# Designing a minibinder for a DUF4387 protein

The target is a bacterial DUF4387 domain-containing protein: MATIYQTAKYIRSKSAGPFWFTIDIFCDGPERFAEFKNSKNIRAETFARIYGAEPDQVKLFFVPDINVIKISIPRKNPQGYRYEKDMHGGQQYTLILDVEL

The starting binder is: GDELIEYFLSFDFSEASIEEIKEVIKKLFEAEEEYEKGKNKKLVAAIFYIVVVDLYLSGHPGAKEFIKELLDYGENLFGKDKAEELKEALQ

Co-folded model of the target and the binder:
């Protein structure tokens, strides 16, 4: 089965305030987007498990007109962990690359 | 197309000043105006959607006011029903 890494055009993550981050999966066209939308594994429970969050804290936004999937995920801090905003938020997506569609 | 998507999706509202957010919103309305002249309205509507979502998720103290402005304008772009669905999804 193809993975997120193999199917996406590119992937980016960023901070969304102090308690959340988001991952954007950019697809090269509607066909690649449909592979994500129709996948059994592209769902909140999958990403919740990866990041140690509850499924109802994870939100997925499928945006077909621009072929993007946005995933909102709570960060594990605020347990006093110190962070550099770009570095910490910018590398969160690496954990999802091997997820099979 | 892709350059416009990249610009708006790369912006981090949680770190932005009020003035920086206003500048991004100004650019969104400029892009909307250009797209009205012969471009794909669905692209512009999708970008409005993403900006609203990102503002909401940012936790920025001014986000609610900006979101209201964008949703009111967006009804002209993607219709009242879709604007209401977005409002409910962001609750």
């Amino acid at each position: 089965m193809a993975t997120i890494y193999q199917t996406a055009k590119y992937i980016r993550s960023k901070s969304a305030g102090p308690f959340w981050f988001t991952i954007d999966i950019f697809c090269d066209g509607p066909e690649r987007f449909a592979e994500f939308k129709n996948s059994k594994n592209i769902r909140a429970e999958t990403f919740a498990r990866i990041y140690g969050a509850e499924p109802d804290q994870v939100k997925l936004f499928f945006v077909p007109d621009i072929n993007v999937i946005k995933i909102s995920i709570p960060r594990k801090n605020p347990q006093g962990y110190r962070y550099e905003k770009d570095m910490h938020g910018g590398q969160q997506y690496t954990l999802i690359l091997d997820v099979e569609l | 197309g892709d350059e416009l998507i990249e610009y708006f999706l790369s912006f981090d509202f949680s770190e932005a000043s009020i003035e920086e957010i206003k500048e991004v919103i100004k650019k969104l309305f400029e892009a909307e105006e250009e797209y009205e002249k012969g471009k794909n309205k669905k692209l512009v509507a999708a970008i409005f959607y993403i900006v609203v979502v990102d503002l909401y998720l940012s936790g920025h103290p001014g986000a609610k006011e900006f979101i209201k402005e964008l949703l009111d304008y967006g009804e002209n772009l993607f219709g009242k029903d879709k604007a209401e669905e977005l409002k409910e999804a962001l609750q």

All structures here are computer models, and the effects on binding are predicted from them rather than measured.

## Helix 3 and the loop after helix 1

The first mutant changes the binder's D to G at position 12 and L to V at position 57. D12 only grazes target S15, while L57, in helix 3, rests against target S72. The pair is predicted to weaken binding and is dropped. No reliable complex emerges, but a looser loop or shorter side chain could be responsible.

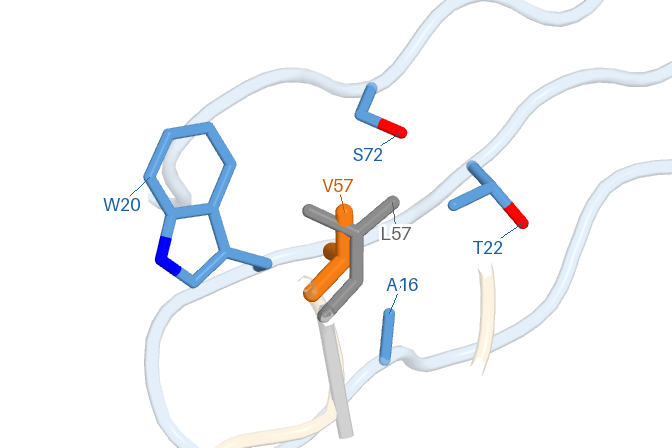
L to V at position 57 near target W20 and S72, with the old side chain gray, the new one orange and target residues blue. Each close-up shows one of several predicted models, with close polar atoms joined by dashes; some don't hold up in repeat predictions, and the text doesn't count them.

Next comes L to I at position 43, where leucine brushes target I66. This mutant is expected to be a stronger binder and becomes the parent sequence. Isoleucine lightly touches target D65 as well as I66, so its branching may suit that loop better.

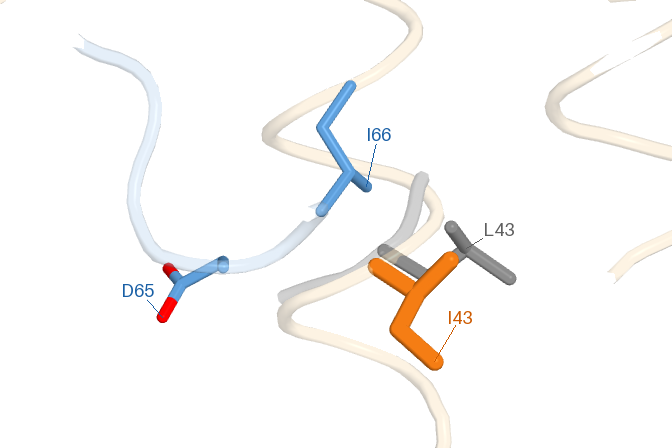
L to I at position 43, beside target D65 and I66.

K to R at position 42 replaces a lysine lying against target D65. Predicted binding is essentially unchanged, and lysine stays. Arginine adds a salt bridge to D65, but binder E6 loses its hydrogen bond to target Y10, perhaps offsetting the gain.

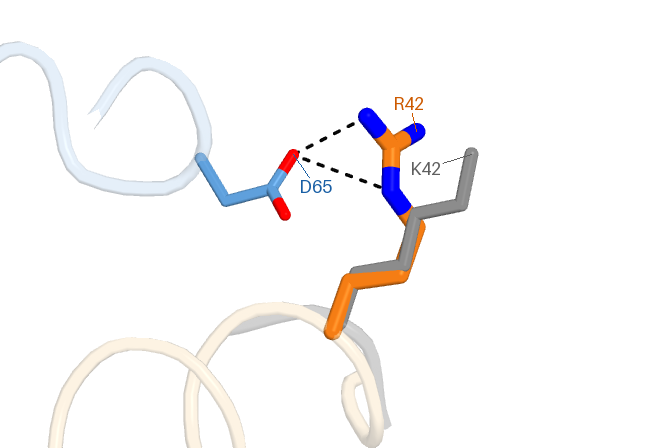
K to R at position 42, beside target D65.

S to A at position 14 removes the hydroxyl from a serine that skims target S15 and G17. The edit is predicted to be tolerated, without benefit, and is not kept. Alanine still grazes G17, and the hydroxyl seems dispensable.

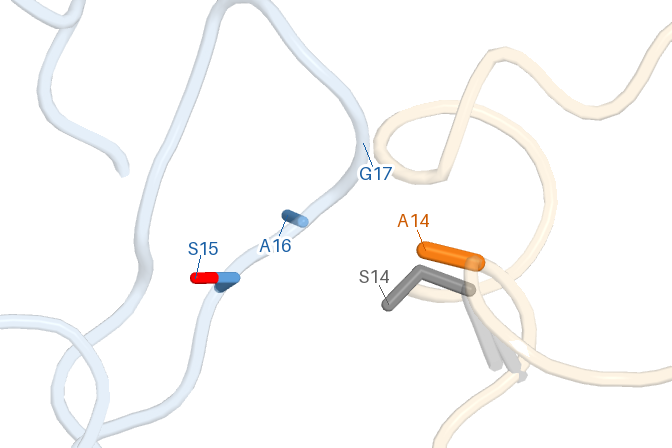
S to A at position 14, with target S15, A16 and G17.

## Helices 1 and 3 against the target's strands

L to E at position 9 is paired with L to M at position 57. These leucines contact target F26 and S72, respectively. The mutant is expected to be a much weaker binder. Its placement is uncertain, but burying a carboxylate against phenylalanine would plausibly be costly.

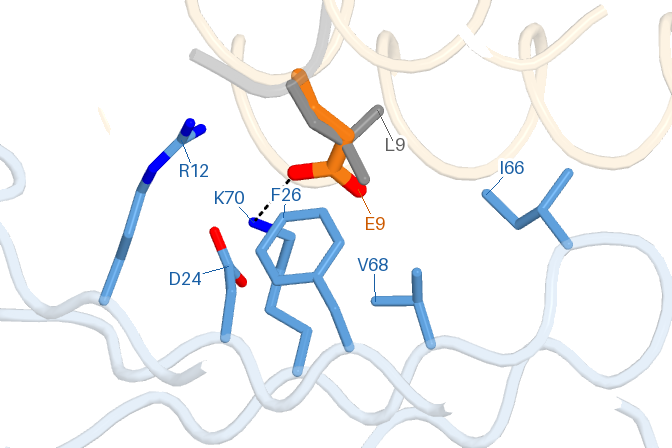
L to E at position 9, with target D24, F26 and V68.

Another mutant combines L to M at position 9, D to A at position 54 and L to F at position 90. L9 meets target F26, D54 forms salt bridges with target K14 and K70, and L90 has no consistent partner. Together the edits are predicted to be very damaging. No dependable structure results, though alanine clearly cannot balance the lysines' charges, a possible cause.

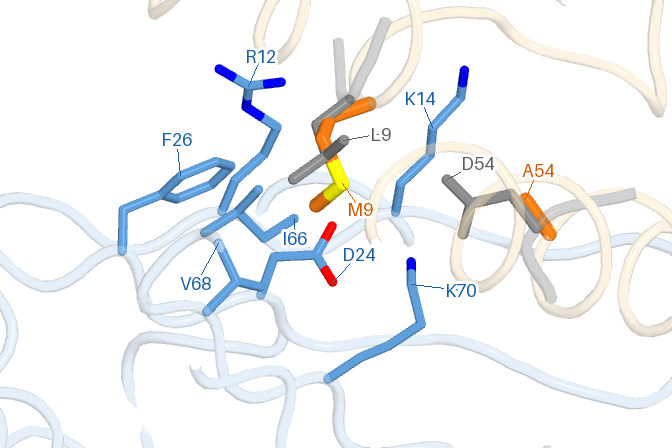
L to M at position 9 and D to A at position 54, with target K14, F26 and K70.

G to P at position 1, D to F at position 54 and L to A at position 90 follow. Of the old residues, only D54 steadily engages the target, through K14 and K70. The combination is predicted to weaken binding greatly. The model cannot settle on an arrangement; a bulky, uncharged ring beside the lysines is a likely problem.

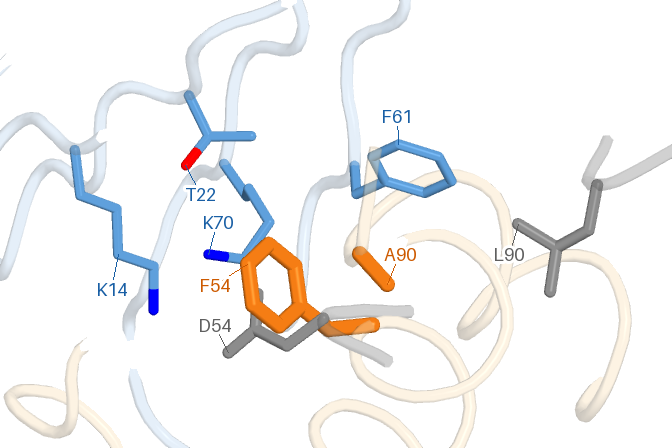
D to F at position 54 and L to A at position 90, overlaid on the parent's pose near target K14, F61 and K70.

L to Y at position 9 and V to L at position 53 enlarge side chains resting on target F26 and F61, respectively. A far weaker binder is expected. Crowding against these rings is possible, although no trustworthy pose is available to check.

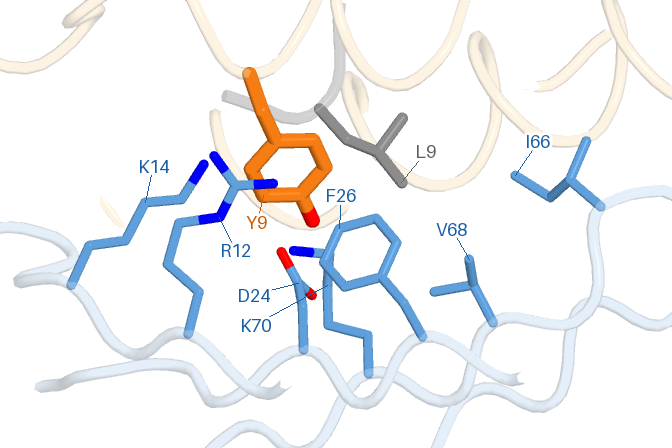
L to Y at position 9, overlaid on the parent's pose near target F26 and V68.

The next mutant carries E to D at position 6, Y to F at position 49 and L to R at position 57. E6 hydrogen-bonds to target Y10, while Y49 and L57 lie against target V63 and S72. The set is predicted to be damaging. Its contacts are unresolved, but aspartate has less reach, and arginine may be unwelcome near the target's lysines.

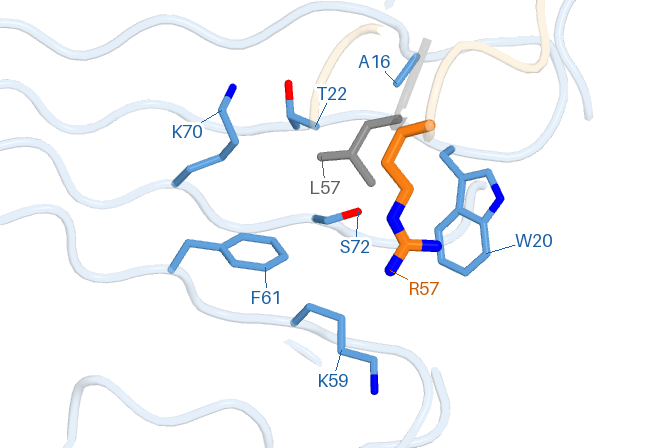
L to R at position 57, with target W20, K59, K70 and S72.

L to M at position 9 and D to A at position 54 return, now with L to M at position 57. The old residues meet target F26, the K14 and K70 pair, and S72, respectively. These edits are predicted to weaken binding sharply. The geometry is uncertain, but suspicion again falls on the missing carboxylate.

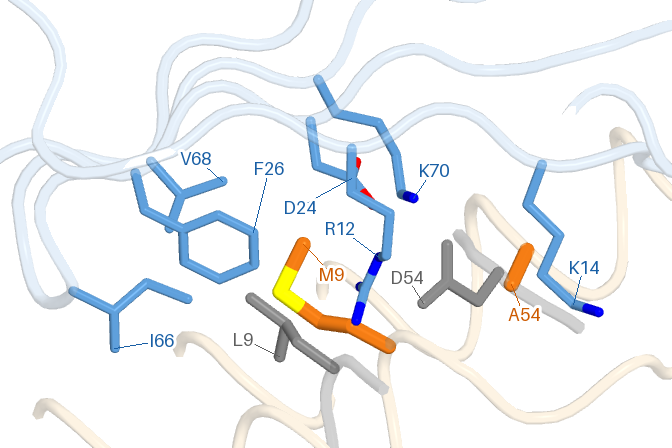
L to M at position 9 and D to A at position 54, near target K14, F26 and K70.

I to M at position 5 alters a contact with target I66. The mutant is expected to be a weaker binder, so the parent sequence still carries only the edit at position 43. No convincing complex is obtained; isoleucine's compact branch may fit better than a flexible chain.

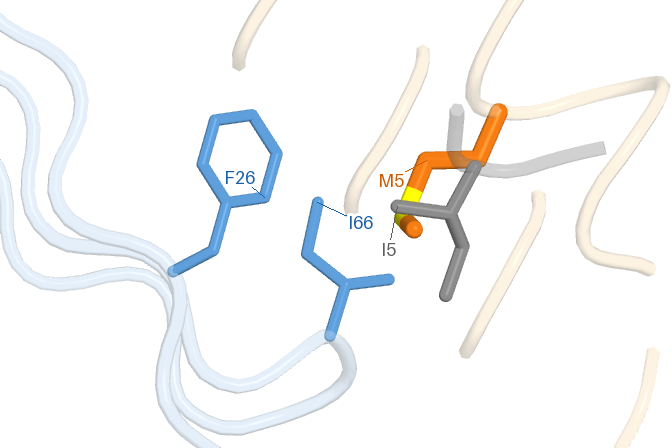
I to M at position 5, with target F26 and I66.

## The target's sheet and its flanking loops

V to I at position 53 comes with S to T at position 58. V53 sits on target F61, and S58 shares a backbone hydrogen bond with target G17. The pair is predicted to strengthen binding and is carried forward. I53 reaches target K70 as well as F61, while T58 only brushes target A16, G17 and P18. Binder Y49 gains contact with F61, and binder S14 and E15 gain hydrogen bonds to target S15 and H88, although binder A89 loses its bond to target K59. Fuller packing may help, but neither edit can be credited alone.

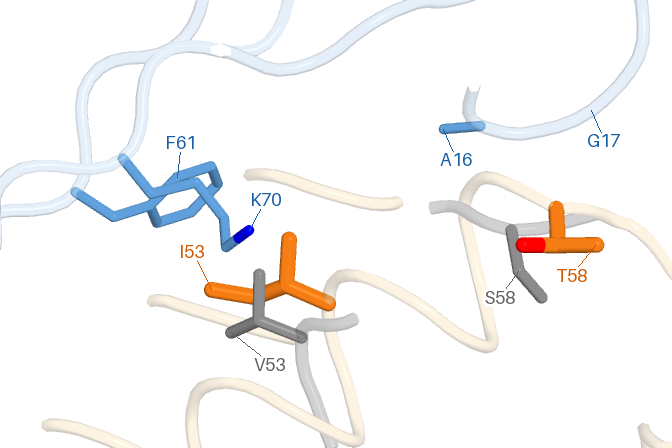
V to I at position 53 and S to T at position 58, with target G17, F61 and K70.

I to L at position 47 changes a residue with no lasting target contact. Predicted to be advantageous, it joins the parent sequence. Leucine just reaches target I66, too faint a contact to explain the gain.

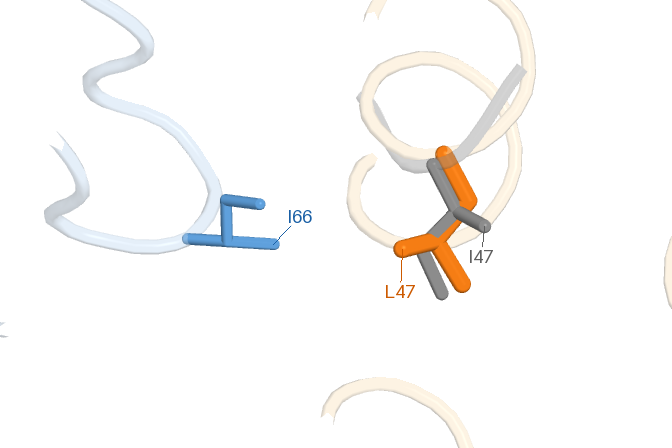
I to L at position 47, near target I66.

L to M at position 9 now accompanies S to A at position 14 and N to S at position 40. In this parent sequence, L9 nestles among target F26, I66 and V68, S14 hydrogen-bonds to the backbone of target S15 and G17, and N40 has no regular partner. A stronger binder is expected, and all three edits are kept.

M9 lies against target D24 and F26 and retains a backbone hydrogen bond to target K14. A14 rests on target A16, while S40 remains unengaged. Binder T58 gains a backbone bond to A16, and binder E6 loses its bond to target Y10. Methionine evidently can fit here, which points toward the loss of binder D54 as the problem in the earlier M9 mutants.

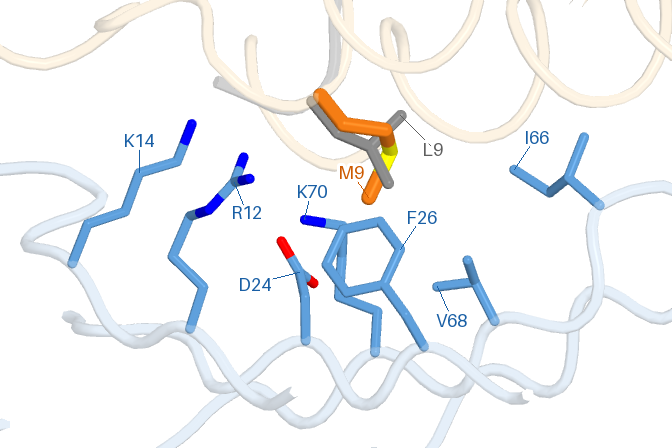
L to M at position 9, with target K14, D24 and F26.

## Helices 3 and 5 around target F61 and K70

One mutant combines I to M at position 43, I to V at position 50 and L to R at position 90. I43 contacts target I66, I50 spans target V63 and K70, and L90 now rests on target F61. The combination is predicted to be severely damaging. V50 keeps its partners, but M43 only skims I66, R90 disengages, and binder Y49 loses F61. Reduced hydrophobic cover over F61 and I66 is a likely cause.

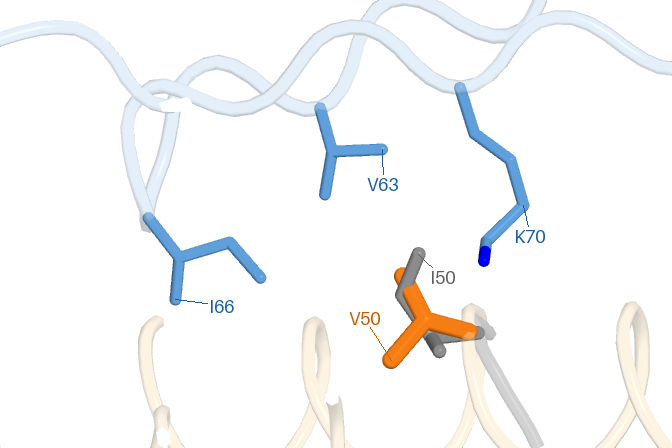
I to V at position 50, with target V63, I66 and K70.

Next are S to Q at position 10, I to V at position 53 and L to S at position 57. S10 grazes target R12 and K14, I53 meets target F61 and K70, and L57 fits among target A16, W20 and S72. This mutant is expected to be a much weaker binder. Q10 brushes R12 and V53 keeps its partners, but S57 makes only glancing contacts and loses W20. Serine is probably too small and polar for that site.

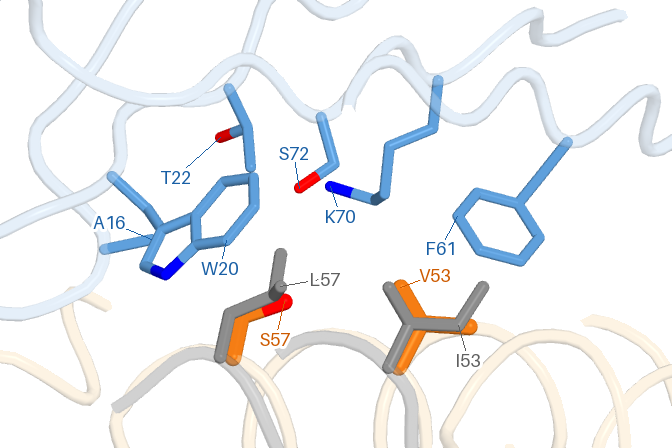
L to S at position 57 and I to V at position 53, with target W20, F61 and S72.

The unchanged parent sequence then receives I to V at position 50, D to E at position 54 and L to F at position 90. I50 touches target V63 and K70, D54 pairs with K70 alone, and L90 lies on target F61. The edits are predicted to strengthen binding and are adopted.

V50 keeps V63, F90 keeps F61, and E54 forms salt bridges with target K14 and K70, despite approaching the like charge of target D24. Binder M9 and F11 lose their backbone bonds to K14. Glutamate's longer reach and the meeting of aromatic rings may both contribute.

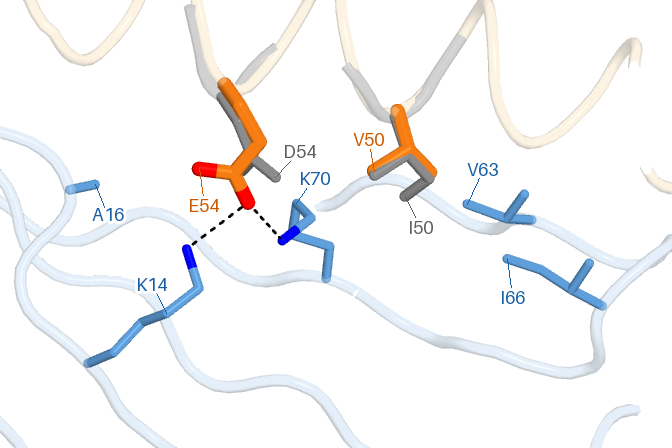
D to E at position 54 and I to V at position 50, with target K14, V63 and K70.

E to L at position 54 changes only the residue bridging target K14 and K70. It is predicted to weaken binding drastically and is discarded. Although the binder cannot be placed reliably, this isolated edit is the clearest sign that the lysines need an acidic partner.

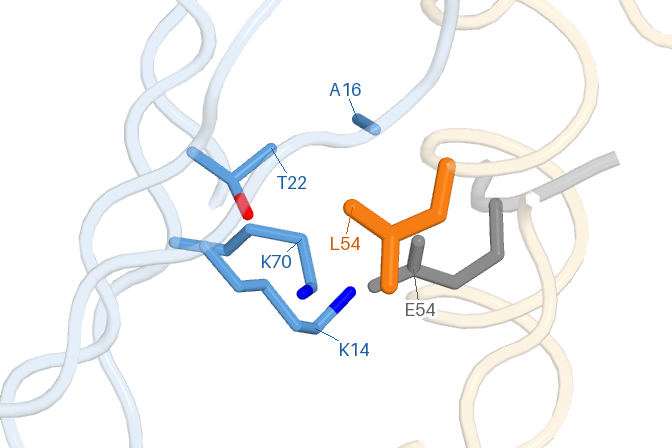
E to L at position 54, overlaid on the parent's pose near target K14 and K70.

M to V at position 9 is combined with Y to N at position 49 and L to W at position 86. M9 contacts target D24, F26 and V68, Y49 covers target F61 and V63, and L86 also meets F61. A far weaker binder is expected. V9 preserves the packing partners, but N49 merely brushes V63 and W86 has no stable contact. Binder I43 and L57 also lose packing, suggesting that disruption around F61 spreads along the interface.

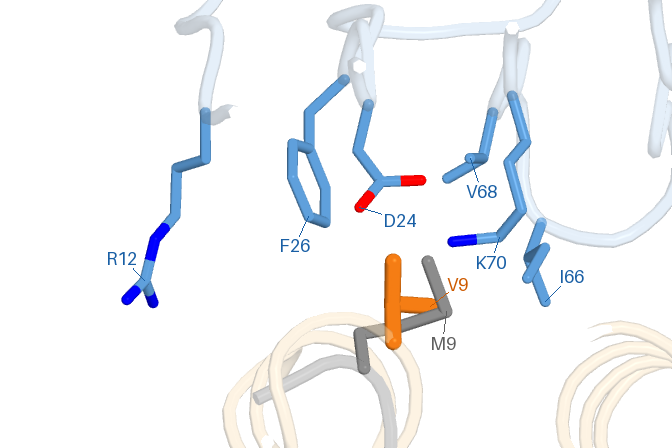
M to V at position 9, with target D24, F26 and V68.

## The whole interface

The best design is the parent sequence that acquired V50, E54 and F90, on top of M9, A14, S40, I43, L47, I53 and T58. It is expected to be a much stronger binder than the starting design, and its interface is modelled with confidence.

Its sequence is: GDELIEYFMSFDFAEASIEEIKEVIKKLFEAEEEYEKGKSKKIVAALFYVVVIELYLTGHPGAKEFIKELLDYGENLFGKDKAEELKEAFQ

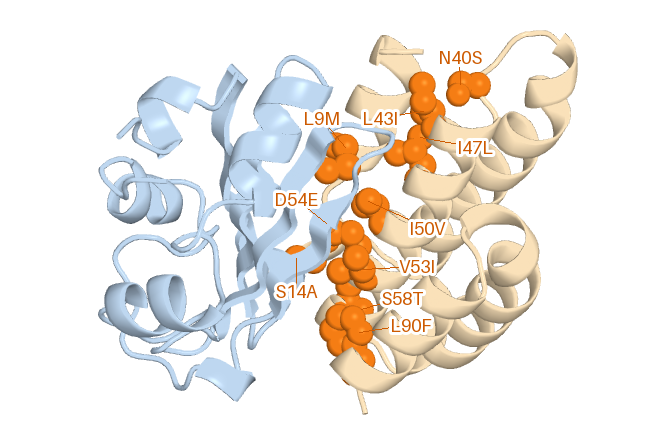
The final complex, with the target pale blue, the binder pale orange and side chains that differ from the start as orange spheres.

The predictions favor an acidic residue at binder position 54, facing target K14 and K70, surrounded by hydrophobic packing. Binder Y49, I53, L86 and F90 supply aromatic and aliphatic cover for target F61, and leucine at position 57 fills the site beside target W20. Isoleucines at positions 5 and 43 suit target I66, while leucine or methionine at position 9 suits target F26.

They argue most clearly against removing the charge at position 54. With less certainty, because the edits come in combinations, they also disfavor charge or a bulky ring at position 9, smaller or charged residues at position 57, and replacements at positions 49, 86 and 90 that uncover target F61.